Biochemist: The target is polyamine aminopropyltransferase from Clostridia, possibly just one domain of it: MSIWYVEEETPGYRLHWKVKKVLYEQQTKYQRLQVLELEDYGRALILDSAIQITEKDEFIYNEMISHIPLLTHPSPKRVLIIGGGDGGAAREVLKHKEVEEVHLVEIDRDVIDAVCKFFPESASVFDNPRLKLFIQDGLEFIKSKKEEYDVIIVDSSDPIGPAVAV

The starting minibinder is: RPTLSPDERRAFNAAVEAGRALIASPESSLPLRLTEGGRRVDVRFRVARRSGRPVLAIQMKYLPPR

Modelled complex:
């Protein structure tokens, strides 16, 4: 018997992911959180029915959203990441030696805890001395701190957008 | 370890070039949005000036891999 996770991309288009094992499910204060082991993609983190990362392919998004701005900015020393509780963007940002400080603002601590439990390679970033974690609403955080950062990575679907961050 | 595809690299390079041009422009505070071929990538940039230095904000989204 096979179990399939179905992700609806549009009303007329669905993705089917073969599930090897359901590892975890929790209703957080903010969202439904699931961790699945997929047949060909390793572990997947799912928030409110949307796959956020898989172990196989999360590097694509996380490398692009991190390295693009850091190669664009002439002197990127202080970096803010809004969202990104899976740790992937922070991992990539911290590969840049010129980066002196990374702040990561995630509203849902349960995302961080699940990542620490089920994605240990990603979670190692949270022990990095250049990283500071804030459990707070990202919009509230950035209102008073915009001028402290050289690069701001909005690792959140909506409604923040880069215009609000600067 | 897997690496970016040729289309993903092309999107990456285009985004860096666009961002650098925006930083160099007198209109650097305007948002910038790209959609790259091969793999649909929605890259949103904003550059502002604060105390004479650039502040770069980015948000990015593309379809899940298959």
């Amino acid at each position: 018997m096979s179990i399939w996770y179905v992700e609806e991309e549009t009303p007329g288009y669905r993705l089917h992911w073969k599930v090897k094992k359901v590892l975890y499910e929790q209703q957080t204060k903010y969202q439904r959180l699931q961790v699945l082991e997929l047949e060909d993609y390793g572990r997947a983190l799912i928030l409110d029915s949307a796959i956020q990362i898989t172990e196989k392919d999360e590097f694509i998004y996380n490398e692009m959203i991190s390295h693009i701005p850091l190669l664009t900015h002439p002197s990127p020393k202080r970096v803010l990441i809004i969202g990104g509780g899976d740790g992937g963007a922070a991992r990539e940002v911290l590969k840049h030696k010129e980066v002196e400080e990374v702040h990561l603002v995630e509203i849902d601590r349960d995302v961080i805890d699940a990542v620490c439990k089920f994605f240990p390679e990603s979670a190692s970033v949270f022990d990095n001395p250049r990283l500071k974690l804030f459990i707070q609403d990202g919009l509230e955080f950035i209102k008073s701190k915009k001028e402290e950062y050289d690069v701001i990575i909005v690792d959140s679907s909506d409604p923040i957008g880069p215009a609000v961050a600067v | 370890r897997p690496t970016l595809s040729p289309d993903e690299r092309r999107a990456f390079n285009a985004a860096v070039e666009a961002g650098r041009a925006l930083i160099a422009s007198p209109e650097s505070s305007l948002p910038l949005r790209l959609t790259e071929g091969g793999r649909r990538v929605d890259v949103r940039f904003r550059v502002a000036r604060r105390s004479g230095r650039p502040v770069l904000a980015i948000q990015m989204k593309y379809l899940p891999p298959r």

Structural biologist: All the structures and binding changes here are computed predictions, not laboratory measurements.

Biochemist: The first step mutates the binder with V16S, P54Y, V55I and P65K. Val16 rests on target Ile68 and Leu71, Pro54 lies against His73 and Pro74, Val55 grazes Ile152 and its neighbours, and Pro65 has no steady partner. Does this favour binding?

Structural biologist: It's predicted to disfavour it. Ile55 reaches target Glu147 and Val166, and Lys65 finds Tyr13, but Tyr54 no longer nestles against His73 and Ser16 only skims the target. Putting a small polar group on a greasy patch may be the cost.

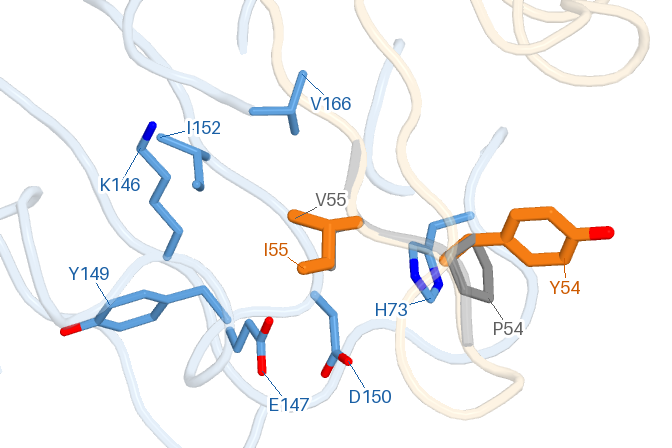
V55I and P54Y near target His73, Glu147 and Val166, with old side chains gray, new ones orange and target residues blue. Dashes in these pictures mark polar contacts in a single prediction; only those that persist from model to model count as bonds in the text.

Biochemist: Back on the starting design, would R53A with L56E strengthen the grip? Arg53 forms a salt bridge with target Asp150. Leu56 touches Pro69 and Thr72, while its backbone pairs with Asp150 and Ile152.

Structural biologist: No, the predicted grip is far weaker, and no reliable binding arrangement emerges. Alanine can't make the salt bridge, and glutamate probably puts a charge where the target wants hydrocarbon.

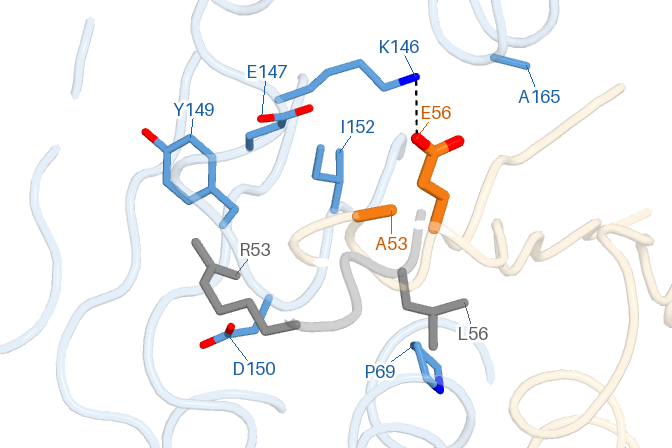
L56E and R53A with target Pro69, Asp150 and Ile152.

Biochemist: I'm tempted to drop R1K, L4A and R53E. Arg1 pairs with target Glu63, Leu4 touches Ile60, and Arg53 holds Asp150. Would I miss a better binder?

Structural biologist: No, predicted binding declines. Lys1 keeps target Glu63 and adds Glu92, though near positive Arg91 and Lys95. Ala4 and Glu53 lose steady contact, plausibly because one is too short and the other is repelled by Asp150.

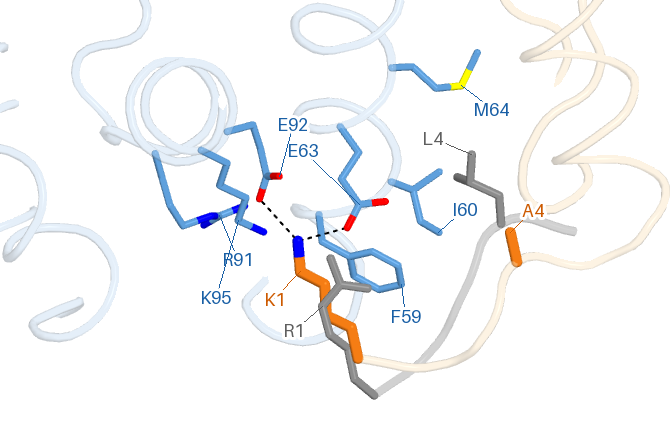
R1K and L4A with target Ile60, Glu63 and Glu92.

Biochemist: Ala15 sits on target Ile68, and Val55 only brushes the surface. Is the binder worse after A15N and V55W?

Structural biologist: Yes, far worse in the prediction. Trp55 reaches target Lys146, Asp150, Ile152 and Val164, so more contact isn't automatically better. Asn15 still meets Ile68, and pressing a polar amide against it may be costly.

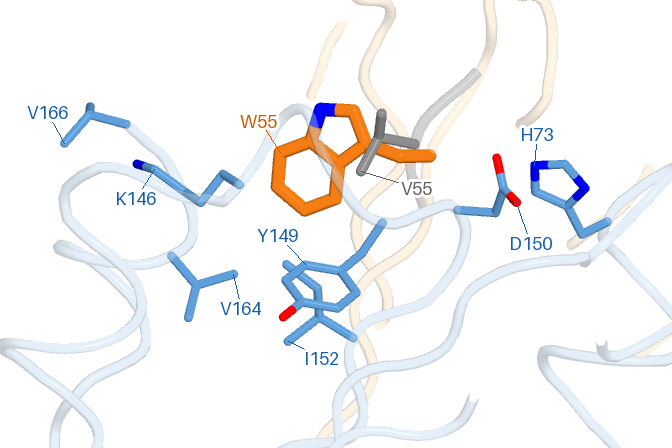
V55W with target Lys146, Asp150, Ile152 and Val164.

Biochemist: Do G19A, R50I and R53I favour binding? Gly19 grazes target Thr72, Arg50 grazes Glu147 and Val166, and Arg53 has its bridge to Asp150.

Structural biologist: They strongly disfavour it in the model, which can't place the binder with certainty. Stripping positive charge from beside an acidic stretch is a plausible cause.

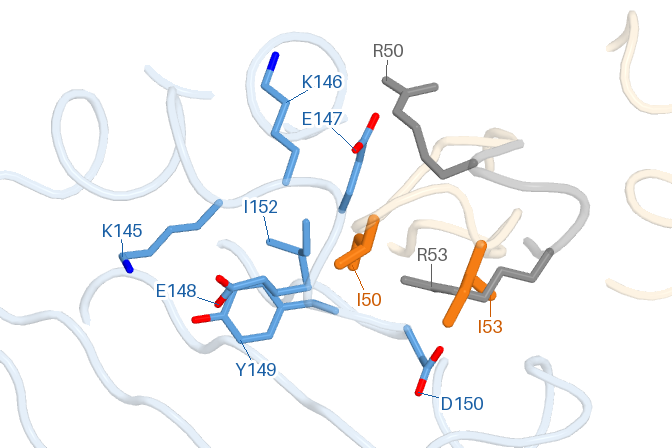
R50I and R53I laid onto the earlier design's pose, with target Glu147, Glu148 and Asp150.

Biochemist: Would F12M, L56Q and I58W tighten the hold? Phe12 covers target Met64, His67, Ile68 and Leu71. Leu56 touches Pro69 and Thr72, and Ile58 sits among Ile65, Ile68, Pro69 and Ile153.

Structural biologist: No, it's predicted to loosen greatly. The backbone pairing survives, but the binder shifts. Met12 loses target Leu71, Gln56 leaves Pro69 and Thr72, and Trp58 loses Ile65 and Ile153. I suspect tryptophan is too bulky and glutamine too polar here.

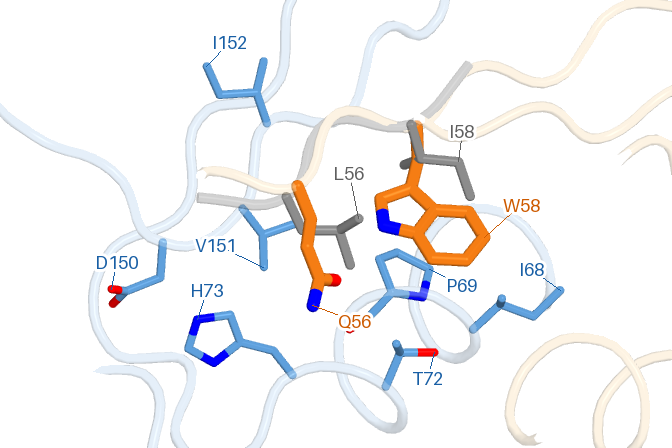
I58W and L56Q with target Ile68, Pro69, Thr72 and His73.

Biochemist: Would skipping R44F, F45D, R50M and L56F cost me a better binder? Arg44 touches target Pro162, Phe45 touches Ile68, Arg50 skims Glu147, and Leu56 lies on Pro69 and Thr72.

Structural biologist: No, computed binding falls sharply, leaving no trustworthy complex to inspect. Aspartate beside target Ile68 is my suspect, but it isn't tested alone.

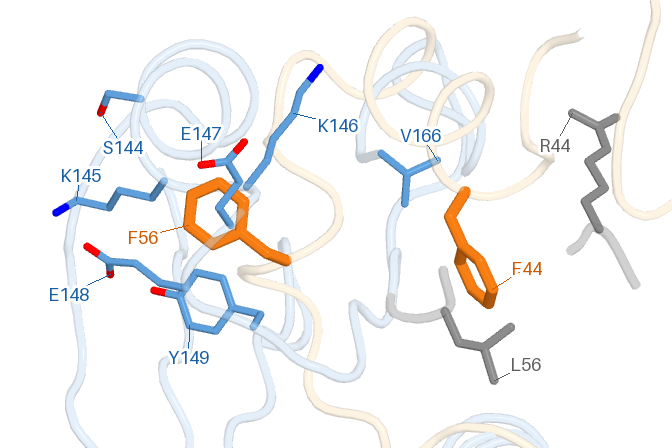
L56F and R44F laid onto the earlier design's pose, with target Lys146, Glu147 and Val166.

Biochemist: Do P2V, V55F, A57L and Q59M make a worse binder than the working design? Pro2 touches target Phe59, Val55 grazes Ile152, Ala57 meets Pro162, and Gln59 meets Val154.

Structural biologist: Yes, a far worse one by prediction, with no dependable placement. Larger side chains at binder positions 55 and 57 might crowd the strand pairing, but I have no contacts to confirm that.

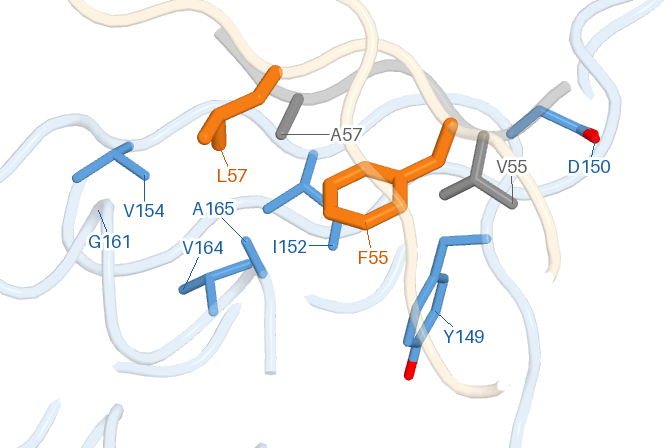
V55F and A57L with target Ile152, Val154 and Val164.

Biochemist: Next come R1K, T3E, I58R and Q59L. Arg1 pairs with target Glu63, Thr3 brushes Phe59, Ile58 fills the hollow by Ile65 and Pro69, and Gln59 touches Val154. Favourable or unfavourable?

Structural biologist: Very unfavourable, the model says, and it settles on no convincing complex. Arginine at binder position 58 would probably bury a charge among hydrophobic side chains.

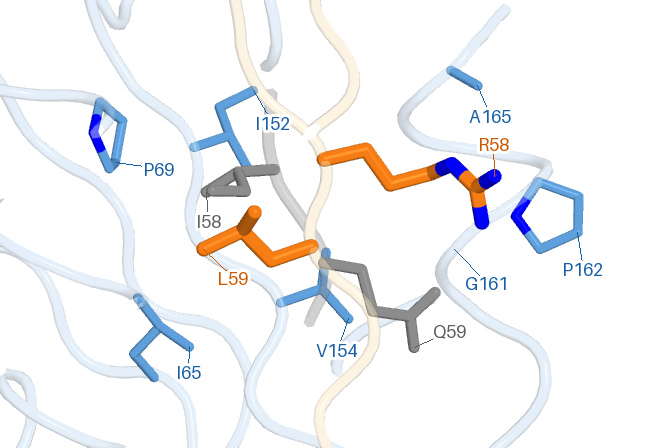
I58R and Q59L with target Ile65, Pro69 and Val154.

Biochemist: Would R1K, R46N, R53Q and L56Y strengthen the grip? Arg1 and Arg53 bridge to target Glu63 and Asp150, Arg46 lies along Pro162, Ala163 and Val166, and Leu56 touches Pro69 and Thr72.

Structural biologist: No, the modelled grip weakens greatly and the binder moves. Both bridges go, with Gln53 just resting on target Glu148. Asn46 loses contact, and Tyr56 trades Pro69 for His73. Lost charge pairing and a poorer fit may both contribute.

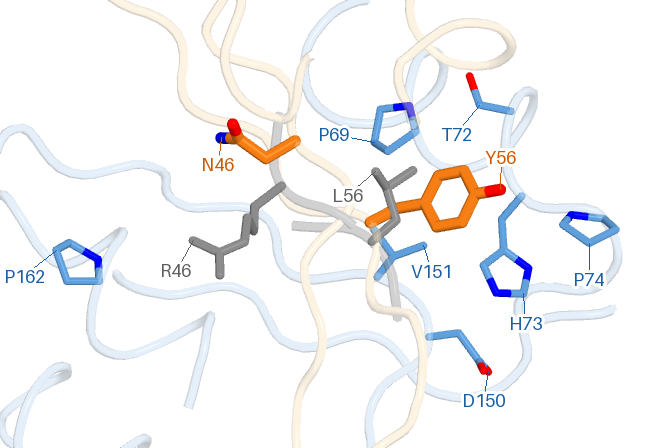
L56Y and R46N with target Pro69, Thr72, His73 and Pro162.

Biochemist: I'm tempted to leave out P2R with Q59R. Pro2 rests on target Phe59, and Gln59 on Val154. Would I miss anything?

Structural biologist: Yes, it's predicted to bind better and becomes the working design. Arg2 keeps target Phe59, adding a salt bridge to Glu58 and a hydrogen bond to the Glu55 backbone. Arg59 still touches Val154. Positive charge may suit this acidic surface, though neither mutation is isolated.

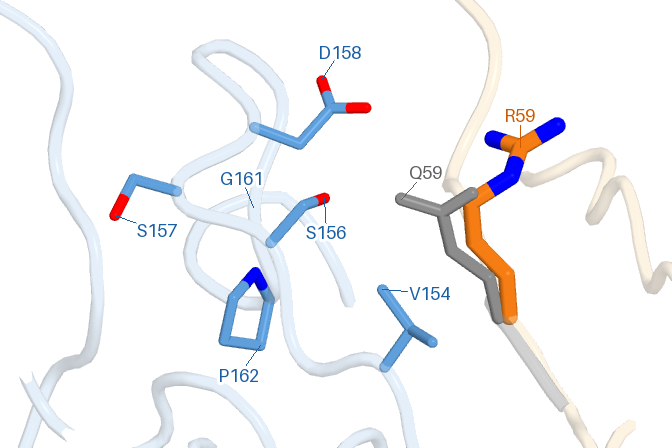
Q59R with target Val154, Ser156 and Asp158.

Biochemist: Is that design worse after E8L, L56D and I58Y? Glu8 touches target Ile60, Leu56 touches Pro69 and Thr72, and Ile58 touches Ile68, Pro69 and Ile153.

Structural biologist: Yes, predicted binding is far worse, and the binder's position becomes uncertain. A charge at 56 and a large ring at 58 probably both clash with this snug hydrophobic surface.

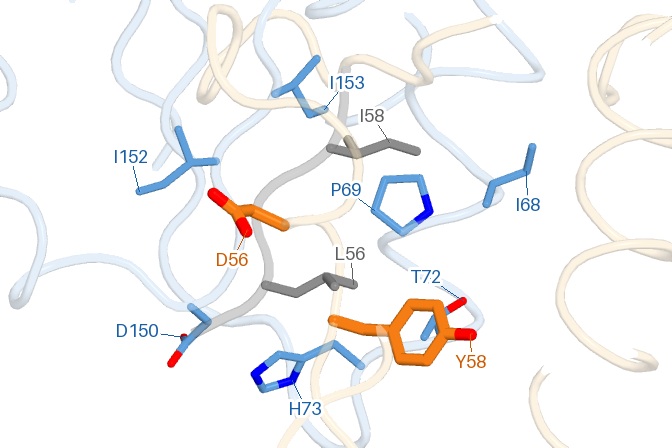
I58Y and L56D laid onto the earlier design's pose, with target Ile68, Pro69 and Thr72.

Biochemist: Do L4Y, P31S, Y62F and P64R favour binding? Leu4 touches target Ile60, Tyr62 leans on target Tyr61, and neither proline has a steady partner.

Structural biologist: They're predicted to favour it, and all carry forward. Tyr4 hydrogen-bonds to target Glu63, Phe62 touches Ile60 as well as Tyr61, and Arg64 reaches Tyr13 and Leu15. Ser31 stays clear of the target. The gain may come from extending the interface at its edges.

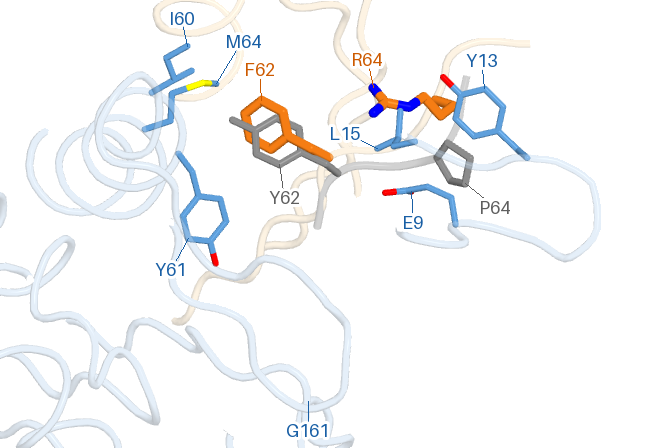
Y62F and P64R with target Tyr13, Leu15, Ile60 and Tyr61.

Biochemist: Would R1W, R2I, R20I and R59W strengthen the hold? Arg1 now has no steady partner, and Arg2 only grazes target Phe59 and Ile60. Arg20 touches Thr72 and hydrogen-bonds to the Leu71 backbone, and Arg59 rests on Val154.

Structural biologist: No, predicted binding stays roughly level, so the working design stands. Trp1 spreads over target His67, Leu71, Lys95 and His96, Ile2 skims Glu63, and Trp59 adds Gly161 and Pro162. But binder positions 4 and 20 lose their hydrogen bonds, so gains and losses may cancel.

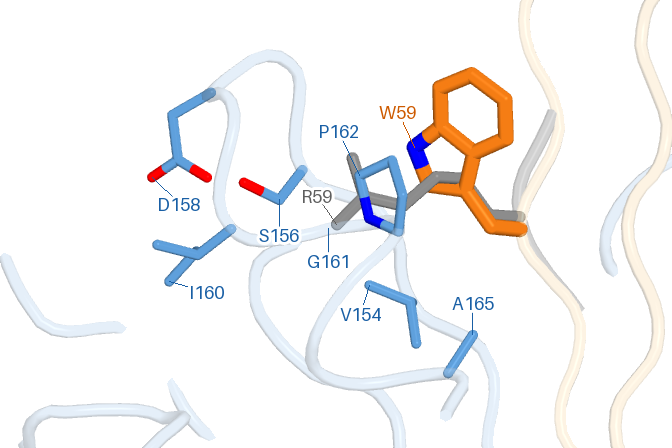
R59W with target Val154, Gly161 and Pro162.

Biochemist: Suppose I drop L56F with I58F. Leu56 touches target Pro69, Thr72 and His73, and Ile58 touches Ile68, Pro69 and Ile153. Do I lose a better binder?

Structural biologist: No, binding is expected to decline. The backbone pairing holds, but Phe56 loses target His73, and Phe58 swaps Ile153 for Ile65. Both remain hydrophobic, so shape seems to matter too.

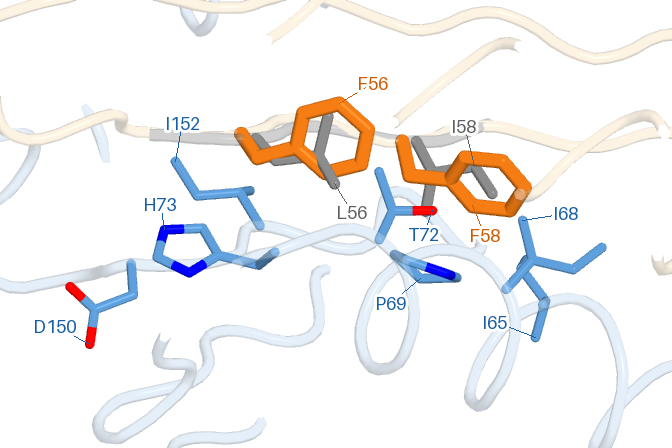
I58F and L56F with target Ile65, Pro69, His73 and Ile152.

Biochemist: Is the binder worse than the working design after R39I, V43L and A48G? None of the old residues steadily touches the target.

Structural biologist: No, it's predicted to bind better, and we keep all three. Ile39 meets target Met64, Leu43 reaches Ile68, and Gly48 just brushes Val166. Fuller hydrophobic cover of the target helix is the likely reason.

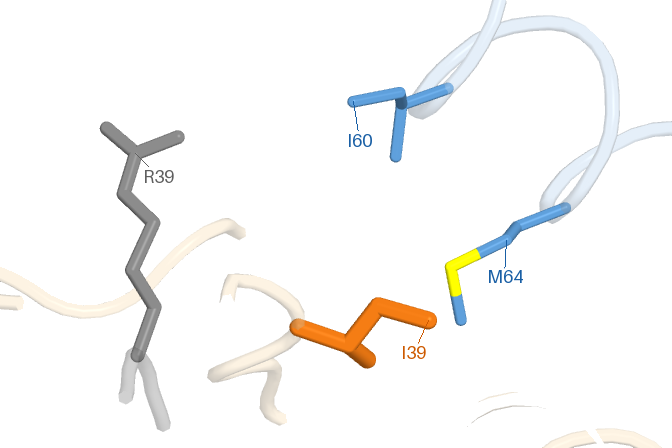
R39I with target Ile60 and Met64, the old binder laid onto the new pose.

Biochemist: Which design is best overall?

Structural biologist: That one, carrying P2R, L4Y, P31S, R39I, V43L, A48G, Q59R, Y62F and P64R. It has a confidently modelled interface and is predicted to bind far better than the start.

Its sequence is: RRTYSPDERRAFNAAVEAGRALIASPESSLSLRLTEGGIRVDLRFRVGRRSGRPVLAIRMKFLRPR

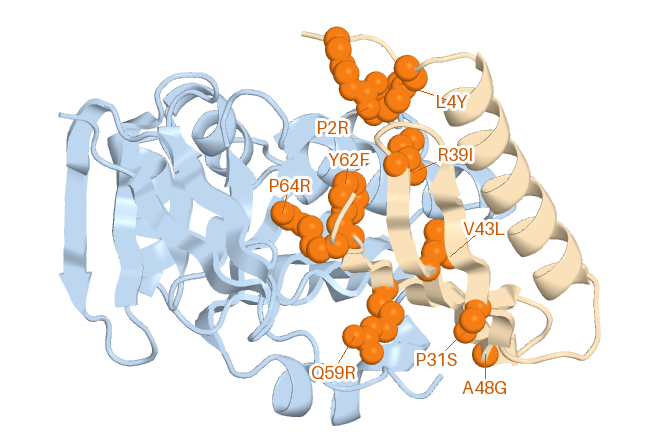
The whole final complex, target pale blue and binder pale orange, with side chains that differ from the start as orange spheres.

Biochemist: So what does this target want from a binder?

Structural biologist: The predictions favour a strand whose backbone pairs with target Asp150, Ile152 and Val154, with binder Leu56 and Ile58 fitting around target Pro69 and binder Arg53 bridging to Asp150. They favour hydrophobic cover for target Met64, Ile68 and Leu71, supplied by binder Phe12, Ala15, Val16, Ile39, Leu43, Phe45 and Met60. At the edges, they favour binder Tyr4 hydrogen-bonding to target Glu63, Phe62 against target Ile60 and Tyr61, and the long Arg64 reaching target Tyr13 and Leu15.

The mutations come in groups, so individual blame is an inference. Still, the predictions argue against polar, charged or aromatic replacements at binder positions 56 and 58, losing Arg53, enlarging Val55, and putting polar side chains against target Ile68.